# Nanobody variants against a HicB-like antitoxin

The target is a bacterial HicB-like antitoxin of toxin-antitoxin system domain-containing protein.

Target sequence: MIDLPYSLVIEATEDPTFFGFYSPELEGFTGVGHSVEDCLYQARWGMREHVELLRGRSLPVPPESPDPVVTLRNESRPSVA

Starting nanobody, numbered sequentially rather than by an antibody scheme: EVQLLESGGGEVQPGGSLRLSCAASGFTFRNYAMSWYRQAPGKQREWVSTIYPFGRAKYAESVKGRFTISRDNAKNTLYLQMSSLRAEDTAVYYCAKARTWYSAGPPNEDYDYWGQGTLVTVKP

The predicted pose of the binder on its target:
């Protein structure tokens, strides 16, 4: 069961122990983990902290996703051409 | 024994350009968000820009379009390319390392290590 209040995008790299993540619903929220499972762990804590910081600064908190999705994809490549 | 060593500061005319560097050691550089802050005499330290592990960047409104943050993970080095410099950009510029592998909220994150700073002076 996915237990995240917002959707998460996890990006794989050529290094099998280096993954990035961000949320399309939380601007500025991002992180890394050493596996897909580690990214889910980091993101669960990070999303909570993100919301607490928004509230602490009296900034709008995005409504929680009614159907949060976790997507795994390859990292976006920089243009090399 | 985390170390952050800034360089590249100096005097410049208004409208000029400078490139700051921050050499990092003692930690796995690629895992952490890195930031530039600045402090003008008599003022509080001000966030300038943050770059995240995958190269995403954010900027303070006062520097958008003029400053570019970048990182080279192979060289453990953070950069700030400054252009169209103005007198109000005069400050000591510091690099800072995020405490954790994630970054959350607006740019006022928890930083555990800071460099000594490099002075940028833009002549009036």
């Amino acid at each position: 069961m996915i237990d995240l209040p917002y959707s998460l995008v996890i990006e794989a790299t050529e290094d099998p122990t280096f993954f990035g993540f961000y949320s399309p619903e939380l601007e500025g929220f991002t992180g890394v983990g050493h596996s897909v499972e580690d990214c889910l762990y980091q993101a669960r804590w990070g999303m909570r902290e993100h919301v607490e910081l928004l509230r602490g600064r009296s900034l709008p908190v995005p409504p929680e996703s009614p159907d949060p999705v976790v997507t795994l994809r390859n990292e976006s490549r920089p243009s090399v051409a | 024994e985390v170390q952050l060593l800034e360089s590249g500061g100096g005097e410049v005319q208004p409208g000029g350009s400078l490139r700051l560097s921050c050499a990092a050691s003692g930690f796995t550089f690629r895992n952490y968000a890195m930031s530039w802050y600045r402090q003008a005499p008599g003022k509080q330290r001000e966030w300038v820009s943050t770059i995240y592990p995958f190269g995403r960047a954010k900027y303070a409104e006062s520097v958008k379009g003029r400053f570019t943050i970048s990182r080279d993970n192979a060289k453990n080095t953070l950069y700030l390319q400054m252009s169209s410099l103005r007198a109000e950009d005069t400050a000591v510029y510091y690099c800072a390392k995020a405490r954790t592998w994630y970054s959350a909220g607006p740019p006022n994150e928890d930083y555990d290590y800071w460099g000594q700073g490099t002075l940028v002076t833009v002549k009036p």

Every structure and binding outcome described here is a computational prediction, not a measurement.

## Tyr52 to Gln and Arg56 to Met

Predicted affinity decreases when Tyr52 becomes Gln and Arg56 becomes Met in CDR2. In the starting design, which serves as the parent, Tyr52 rests against target Thr30 and Arg56 grazes target Tyr22. The variant cannot be placed reliably on the target. Losing the aromatic ring may matter, but the two mutations cannot be judged separately.

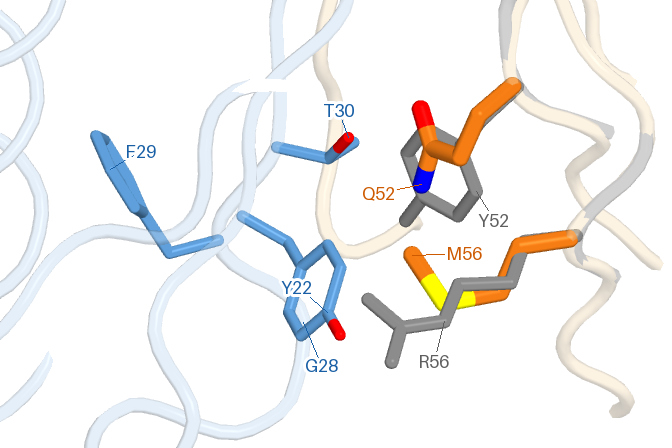
Tyr52 to Gln and Arg56 to Met overlaid on the parent's pose, with old side chains gray, new ones orange, and target Tyr22, Gly28, Phe29 and Thr30 blue. Here and below, any dashes link polar atoms that lie close in one sampled model; the text counts only contacts that most of the models share.

## Arg30 to Trp

Arg30 to Trp, in CDR1, is computed to be unfavorable. The arginine forms a salt bridge with target Asp15 and lies against target Phe18, whereas the variant has no dependable pose. Tryptophan gives up the charge, and its rigid bulk may fit poorly here.

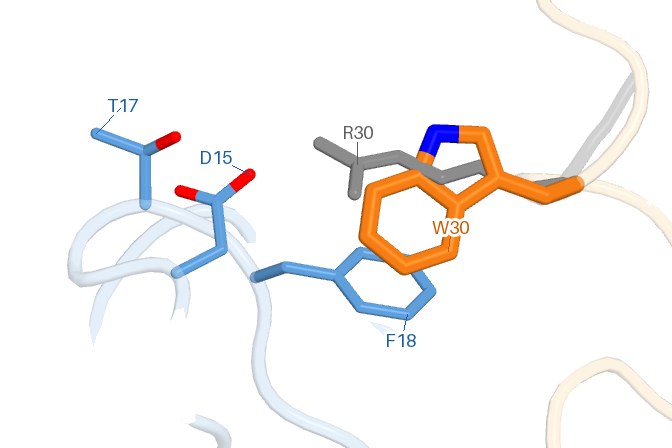
Arg30 to Trp on the parent's pose, beside target Asp15, Thr17 and Phe18.

## Arg56 to Tyr and Ser103 to Ile

Combining Arg56 to Tyr with Ser103 to Ile lowers predicted affinity. The parent's Arg56 only brushes target Tyr22, while Ser103 in CDR3 makes a backbone-to-backbone hydrogen bond with target Thr30. A branched isoleucine could hinder that close approach, though the variant's placement is too uncertain to tell.

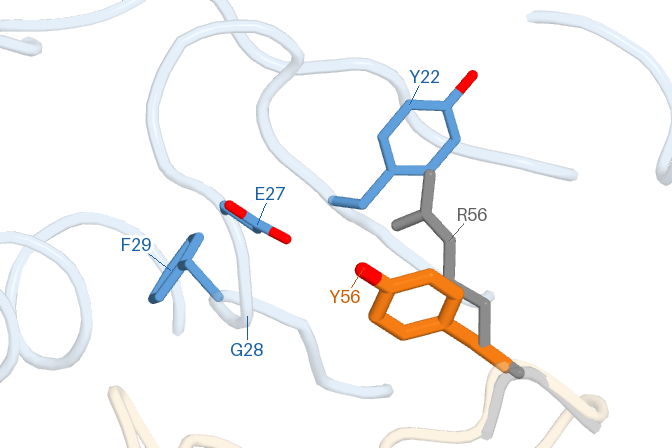
Arg56 to Tyr on the parent's pose, near target Tyr22 and Glu27.

## Arg30 to Tyr

With Arg30 changed to Tyr, predicted affinity decreases. No well-defined interface replaces the parent's contacts with target Asp15 and Phe18. As with tryptophan, a neighboring phenylalanine seems insufficient to make this an aromatic site.

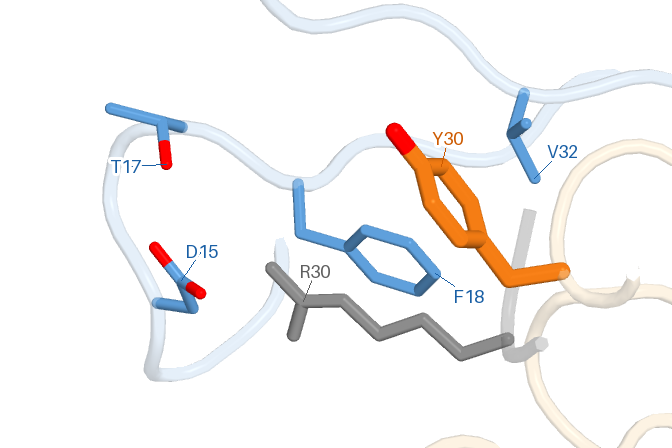
Arg30 to Tyr with target Asp15, Thr17, Phe18 and Val32.

## Arg30 to Pro and Tyr52 to Asn

The pairing of Arg30 to Pro and Tyr52 to Asn is computed to be unfavorable. It replaces the side chains that meet target Asp15, Phe18 and Thr30, and no clear binding mode remains. Proline may strain CDR1, and asparagine offers less packing surface than tyrosine; either could be responsible.

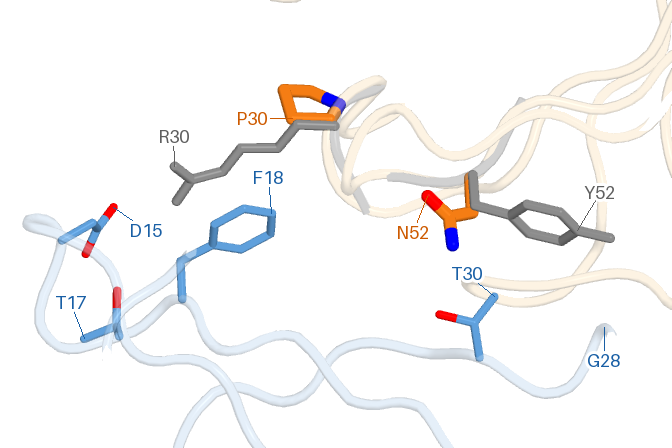
Arg30 to Pro and Tyr52 to Asn on the parent's pose, near target Asp15, Phe18 and Thr30.

## Ala104 to Asp

Changing Ala104 to Asp in CDR3 decreases predicted affinity. Alanine sits against His50 on a target helix, and the variant's position is unresolved. A carboxylate may be costly to desolvate there, or be repelled by nearby target Glu49.

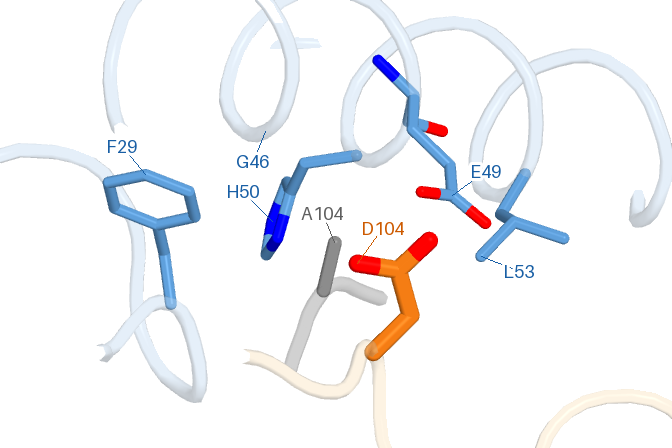
Ala104 to Asp on the parent's pose, with target Glu49, His50 and Leu53.

## Phe54 to Leu

Predicted affinity increases greatly with Phe54 to Leu in CDR2. Phenylalanine contacts target Thr13, Phe18, Phe19 and Gly20, of which leucine keeps only Phe18. Binder Asn31 also loses its contact with target Val32. These losses do not explain the gain, although a smaller, more flexible hydrophobic group may sit more easily against the target strand. This variant becomes the parent.

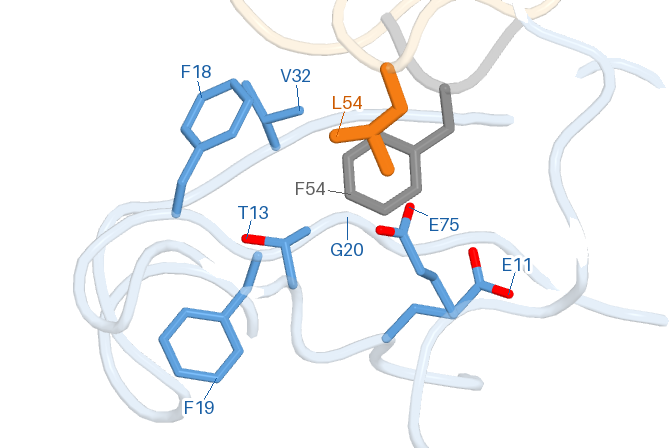
Phe54 to Leu among target Glu11, Thr13, Phe18, Phe19 and Gly20.

## Arg30 to Tyr with Leu54 in place

On the new parent, Arg30 to Tyr is computed to be strongly unfavorable. The parent's arginine still engages target Asp15 and Phe18, and tyrosine again yields no trustworthy pose. The penalty thus appears with either Phe or Leu at binder position 54.

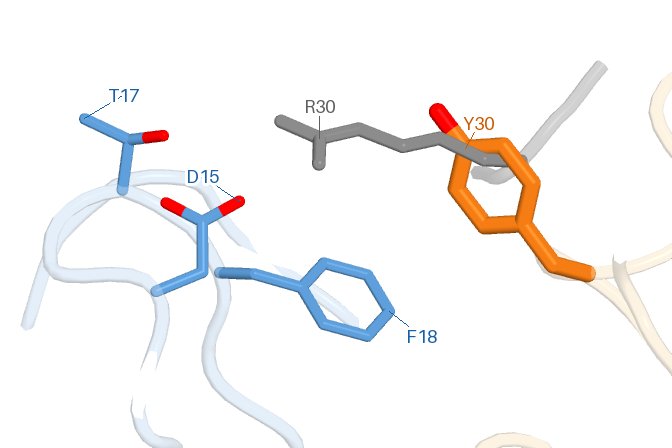
Arg30 to Tyr beside target Asp15, Thr17 and Phe18.

## Arg30 to Trp and Leu54 to Trp

Mutating both Arg30 and Leu54 to Trp sharply decreases predicted affinity. Both parent residues touch target Phe18, so two indoles may crowd one patch while also removing the salt bridge to target Asp15. There is no reliable model of the complex to confirm this.

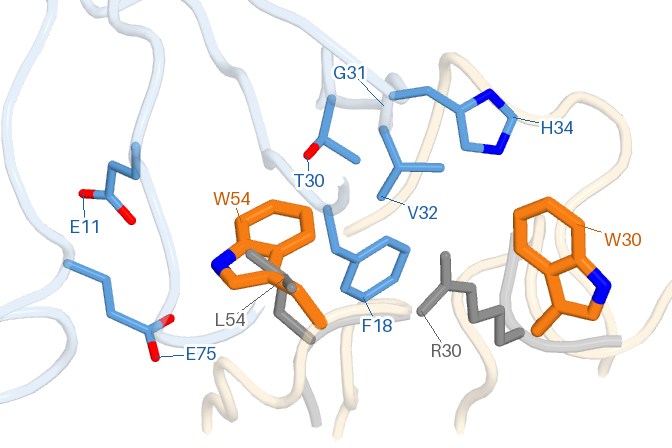
Arg30 to Trp and Leu54 to Trp with target Glu11, Phe18 and Val32.

## Tyr52 to Thr and Ala104 to Thr

A large decrease in predicted affinity follows Tyr52 to Thr with Ala104 to Thr. In the parent, Tyr52 leans on target Thr30, and Ala104 skims target Glu27, Gly28, Phe29, His50 and Leu53. The variant does not dock convincingly. Threonine could be too short at the first site or too broad at the second.

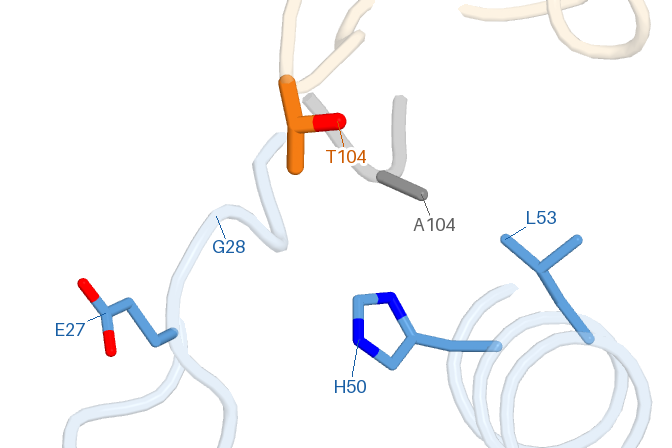
Ala104 to Thr on the parent's pose, near target Glu27, Gly28, His50 and Leu53.

## Arg30 to Glu

Arg30 to Glu is computed to be highly unfavorable. An acid replaces the base that pairs with target Asp15 and lies on target Phe18, and the binding geometry becomes uncertain. Repulsion from that aspartate is a plausible cause.

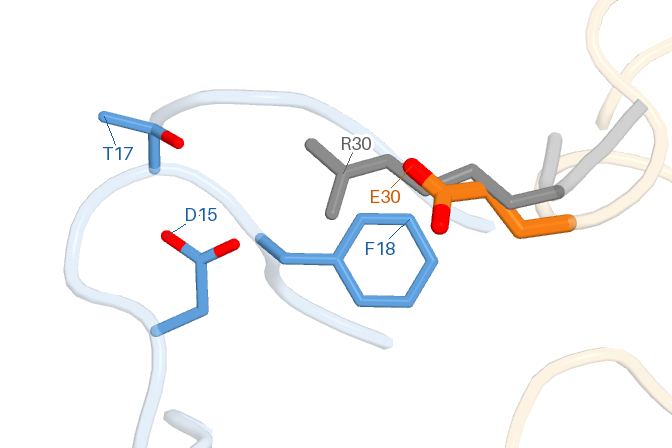
Arg30 to Glu next to target Asp15, Thr17 and Phe18.

## Ala104 to Glu and Pro107 to Glu

Predicted affinity decreases when CDR3 residues Ala104 and Pro107 both become Glu. Glu104 packs against target His50 and Leu53 more fully than alanine does, but brings its charge close to target Glu49. Glu107 finds no consistent partner, where proline lightly touches target Arg57. Although binder Leu54 gains contact with target Thr13, charge repulsion may outweigh the added packing.

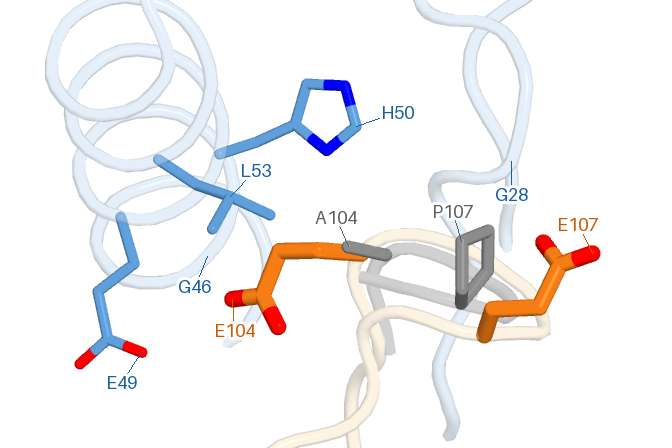
Ala104 to Glu and Pro107 to Glu with target Glu49, His50 and Leu53.

## Arg30 to Asn and Asn108 to Asp

Together, Arg30 to Asn and Asn108 to Asp are computed to be strongly favorable. Asn30 stays against target Phe18 without the salt bridge to target Asp15. In CDR3, Asn108 contacts target Leu53 and hydrogen-bonds to target Arg57, whereas Asp108 has no lasting contact.

The nanobody also shifts. Its Asn31, Tyr52 and Leu54 gain contacts with target Val32, Gly28 and Glu11, respectively. Binder Arg99 loses a salt bridge to target Glu49, and binder Trp101 loses its backbone hydrogen bond and packing with target Val32. The benefit may come from this overall reseating, and neither mutation can take sole credit. Both are carried forward.

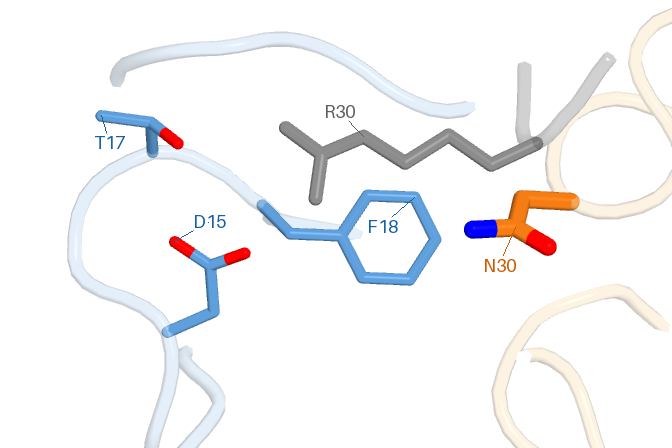
Arg30 to Asn beside target Asp15, Thr17 and Phe18.

## Tyr52 to His

Replacing Tyr52 with His greatly decreases predicted affinity. Tyrosine now spans Gly28 and Thr30 in a target loop, while the variant lacks a settled pose. The smaller, more polar ring probably covers this loop less well, which would also fit the paired variants carrying Gln, Asn or Thr here.

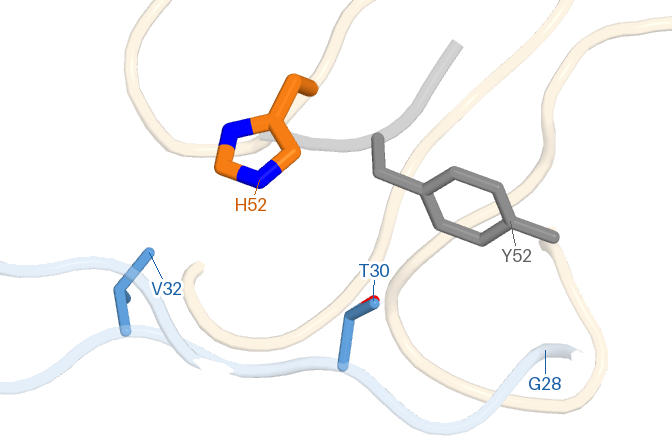
Tyr52 to His with target Gly28, Thr30 and Val32.

## Leu54 to Lys and Lys58 to Phe

Leu54 to Lys with Lys58 to Phe, both in CDR2, is computed to be very unfavorable. In this parent, Leu54 nestles among target Glu11, Thr13, Phe18, Phe19 and Gly20, and Lys58 forms a salt bridge with target Glu27. The variant cannot be positioned with confidence. Adding charge at a packing site and removing it from an ion pair could each contribute.

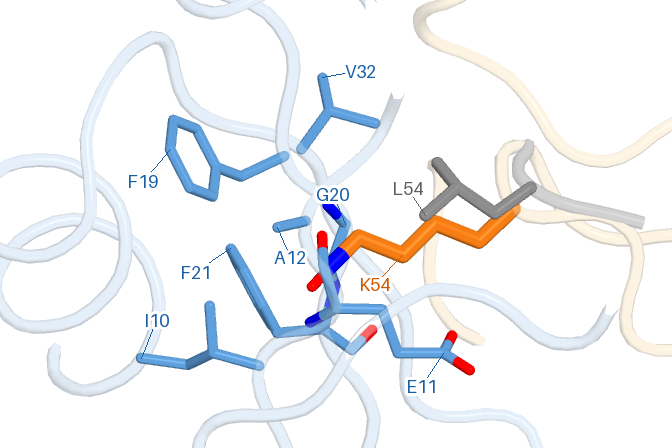
Leu54 to Lys on the parent's pose, near target Glu11, Phe19 and Gly20.

## Asn30 to Arg and Tyr52 to Asn

Predicted affinity decreases steeply for Asn30 to Arg plus Tyr52 to Asn. The parent residues touch target Phe18 and the target's Gly28 to Thr30 loop, respectively, but the variant's contacts cannot be established. Because earlier parents accommodate arginine, losing the tyrosine is the likelier cause.

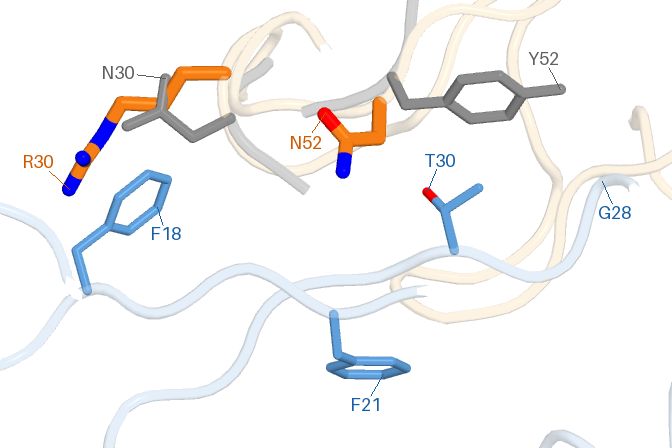
Asn30 to Arg and Tyr52 to Asn with target Phe18, Gly28 and Thr30.

## Leu54 to Gln and Arg56 to Trp

The variant with Leu54 to Gln and Arg56 to Trp shows a large decrease in predicted affinity. Leu54 occupies the patch around target Phe18, and Arg56 now rests on target Tyr22. No credible pose emerges after mutation, so the polarity of glutamine and the bulk of tryptophan both remain possible explanations.

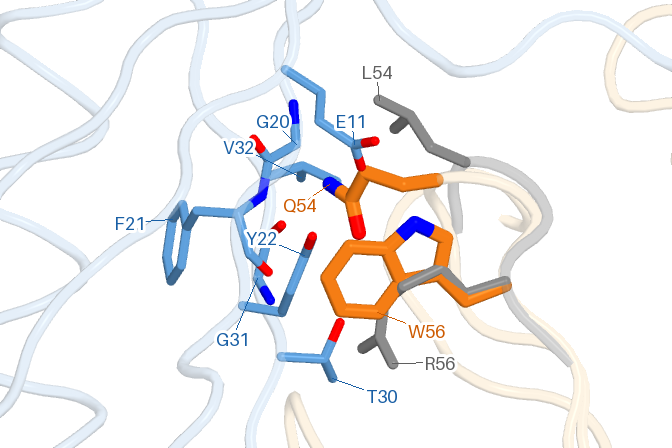
Leu54 to Gln and Arg56 to Trp on the parent's pose, near target Glu11, Gly20 and Tyr22.

## Asn30 to Arg and Pro107 to Ser

Predicted affinity increases with Asn30 to Arg and Pro107 to Ser. Arg30 keeps the contact with target Phe18 and restores the salt bridge to target Asp15. Ser107, like proline, only grazes target Arg57, but binder Glu109 gains a salt bridge and a backbone hydrogen bond to that residue. Serine may free CDR3 to make these contacts, though its effect is not isolated. This variant becomes the parent.

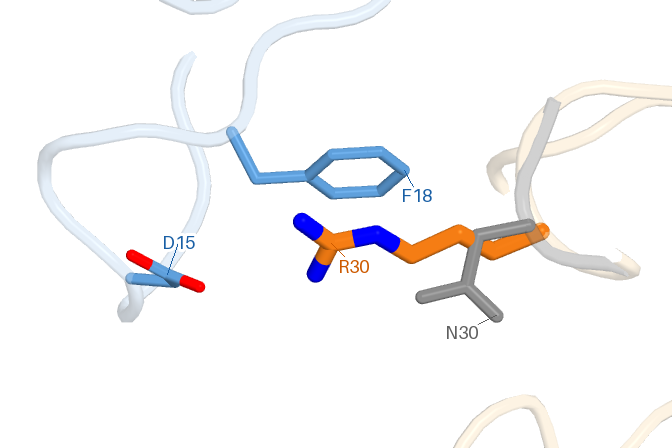
Asn30 to Arg beside target Asp15 and Phe18.

## Arg56 to Ile and Ala104 to Val

Arg56 to Ile combined with Ala104 to Val is computed to be strongly unfavorable. Ile56 does not maintain arginine's contact with target Tyr22, while Val104 preserves alanine's backbone hydrogen bond to target Gly28. Elsewhere, binder Trp101 loses packing with target Trp45 and Gly46, and binder Tyr102 with target His50. Valine may nudge CDR3 off the helix, but the CDR2 loss could matter as much. The parent is retained.

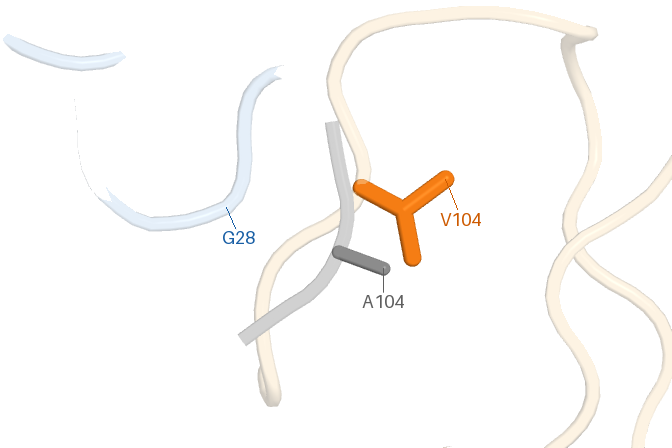
Ala104 to Val next to target Gly28.

## The resulting design and what the target wants

The best design carries Phe54 to Leu, Pro107 to Ser and Asn108 to Asp, and its predicted affinity is far higher than that of the start.

Final sequence: EVQLLESGGGEVQPGGSLRLSCAASGFTFRNYAMSWYRQAPGKQREWVSTIYPLGRAKYAESVKGRFTISRDNAKNTLYLQMSSLRAEDTAVYYCAKARTWYSAGPSDEDYDYWGQGTLVTVKP

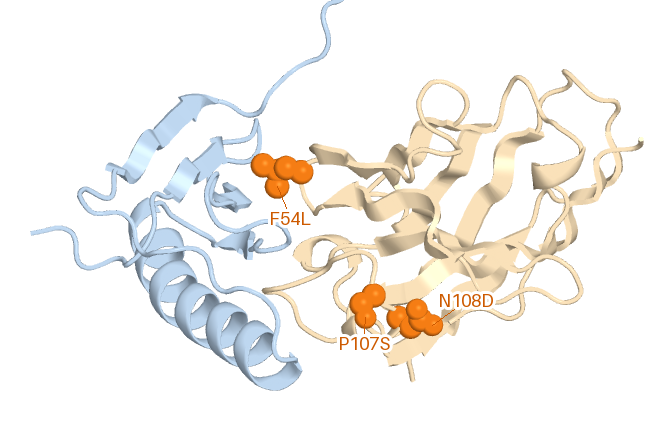
The whole final complex, with the target pale blue, the binder pale orange and side chains that differ from the start as orange spheres.

In this confidently modelled interface, CDR3 supplies an aromatic core. Binder Trp101 lies against target Phe21, Gly31, Gln42, Trp45 and Gly46, and binder Tyr102 against target Gly46, Glu49, His50 and Leu53. Neither is mutated, so their importance is inferred from structure alone. The backbones of binder Tyr102 and Ala104 pair with target Thr30 and Gly28, while binder Ser103 hydrogen-bonds to target His50. Further along, binder Glu109 and Asp110 form salt bridges with target Arg57. The predictions favor Ser107 and Asp108 as a pair beside these acids, although they make little direct contact.

In CDR2, the predictions favor tyrosine at 52 over target Gly28 and Thr30, and a medium-sized aliphatic residue, leucine, at 54 beside target Phe18. They also support keeping Arg56 on target Tyr22 and Lys58 opposite target Glu27, though only through paired mutations. In CDR1, they favor arginine at 30 facing target Asp15, with asparagine accommodated alongside binder Asp108. Binder Asn31 and Pro53 add packing on target Val32.

Single mutations give the clearest predicted penalties in the binder: aromatic or acidic residues at 30, histidine at 52, phenylalanine in place of leucine at 54, and aspartate at 104. Paired mutations further caution against smaller polar residues at 52, polar or very bulky ones at 54, and side chains larger than alanine at 104.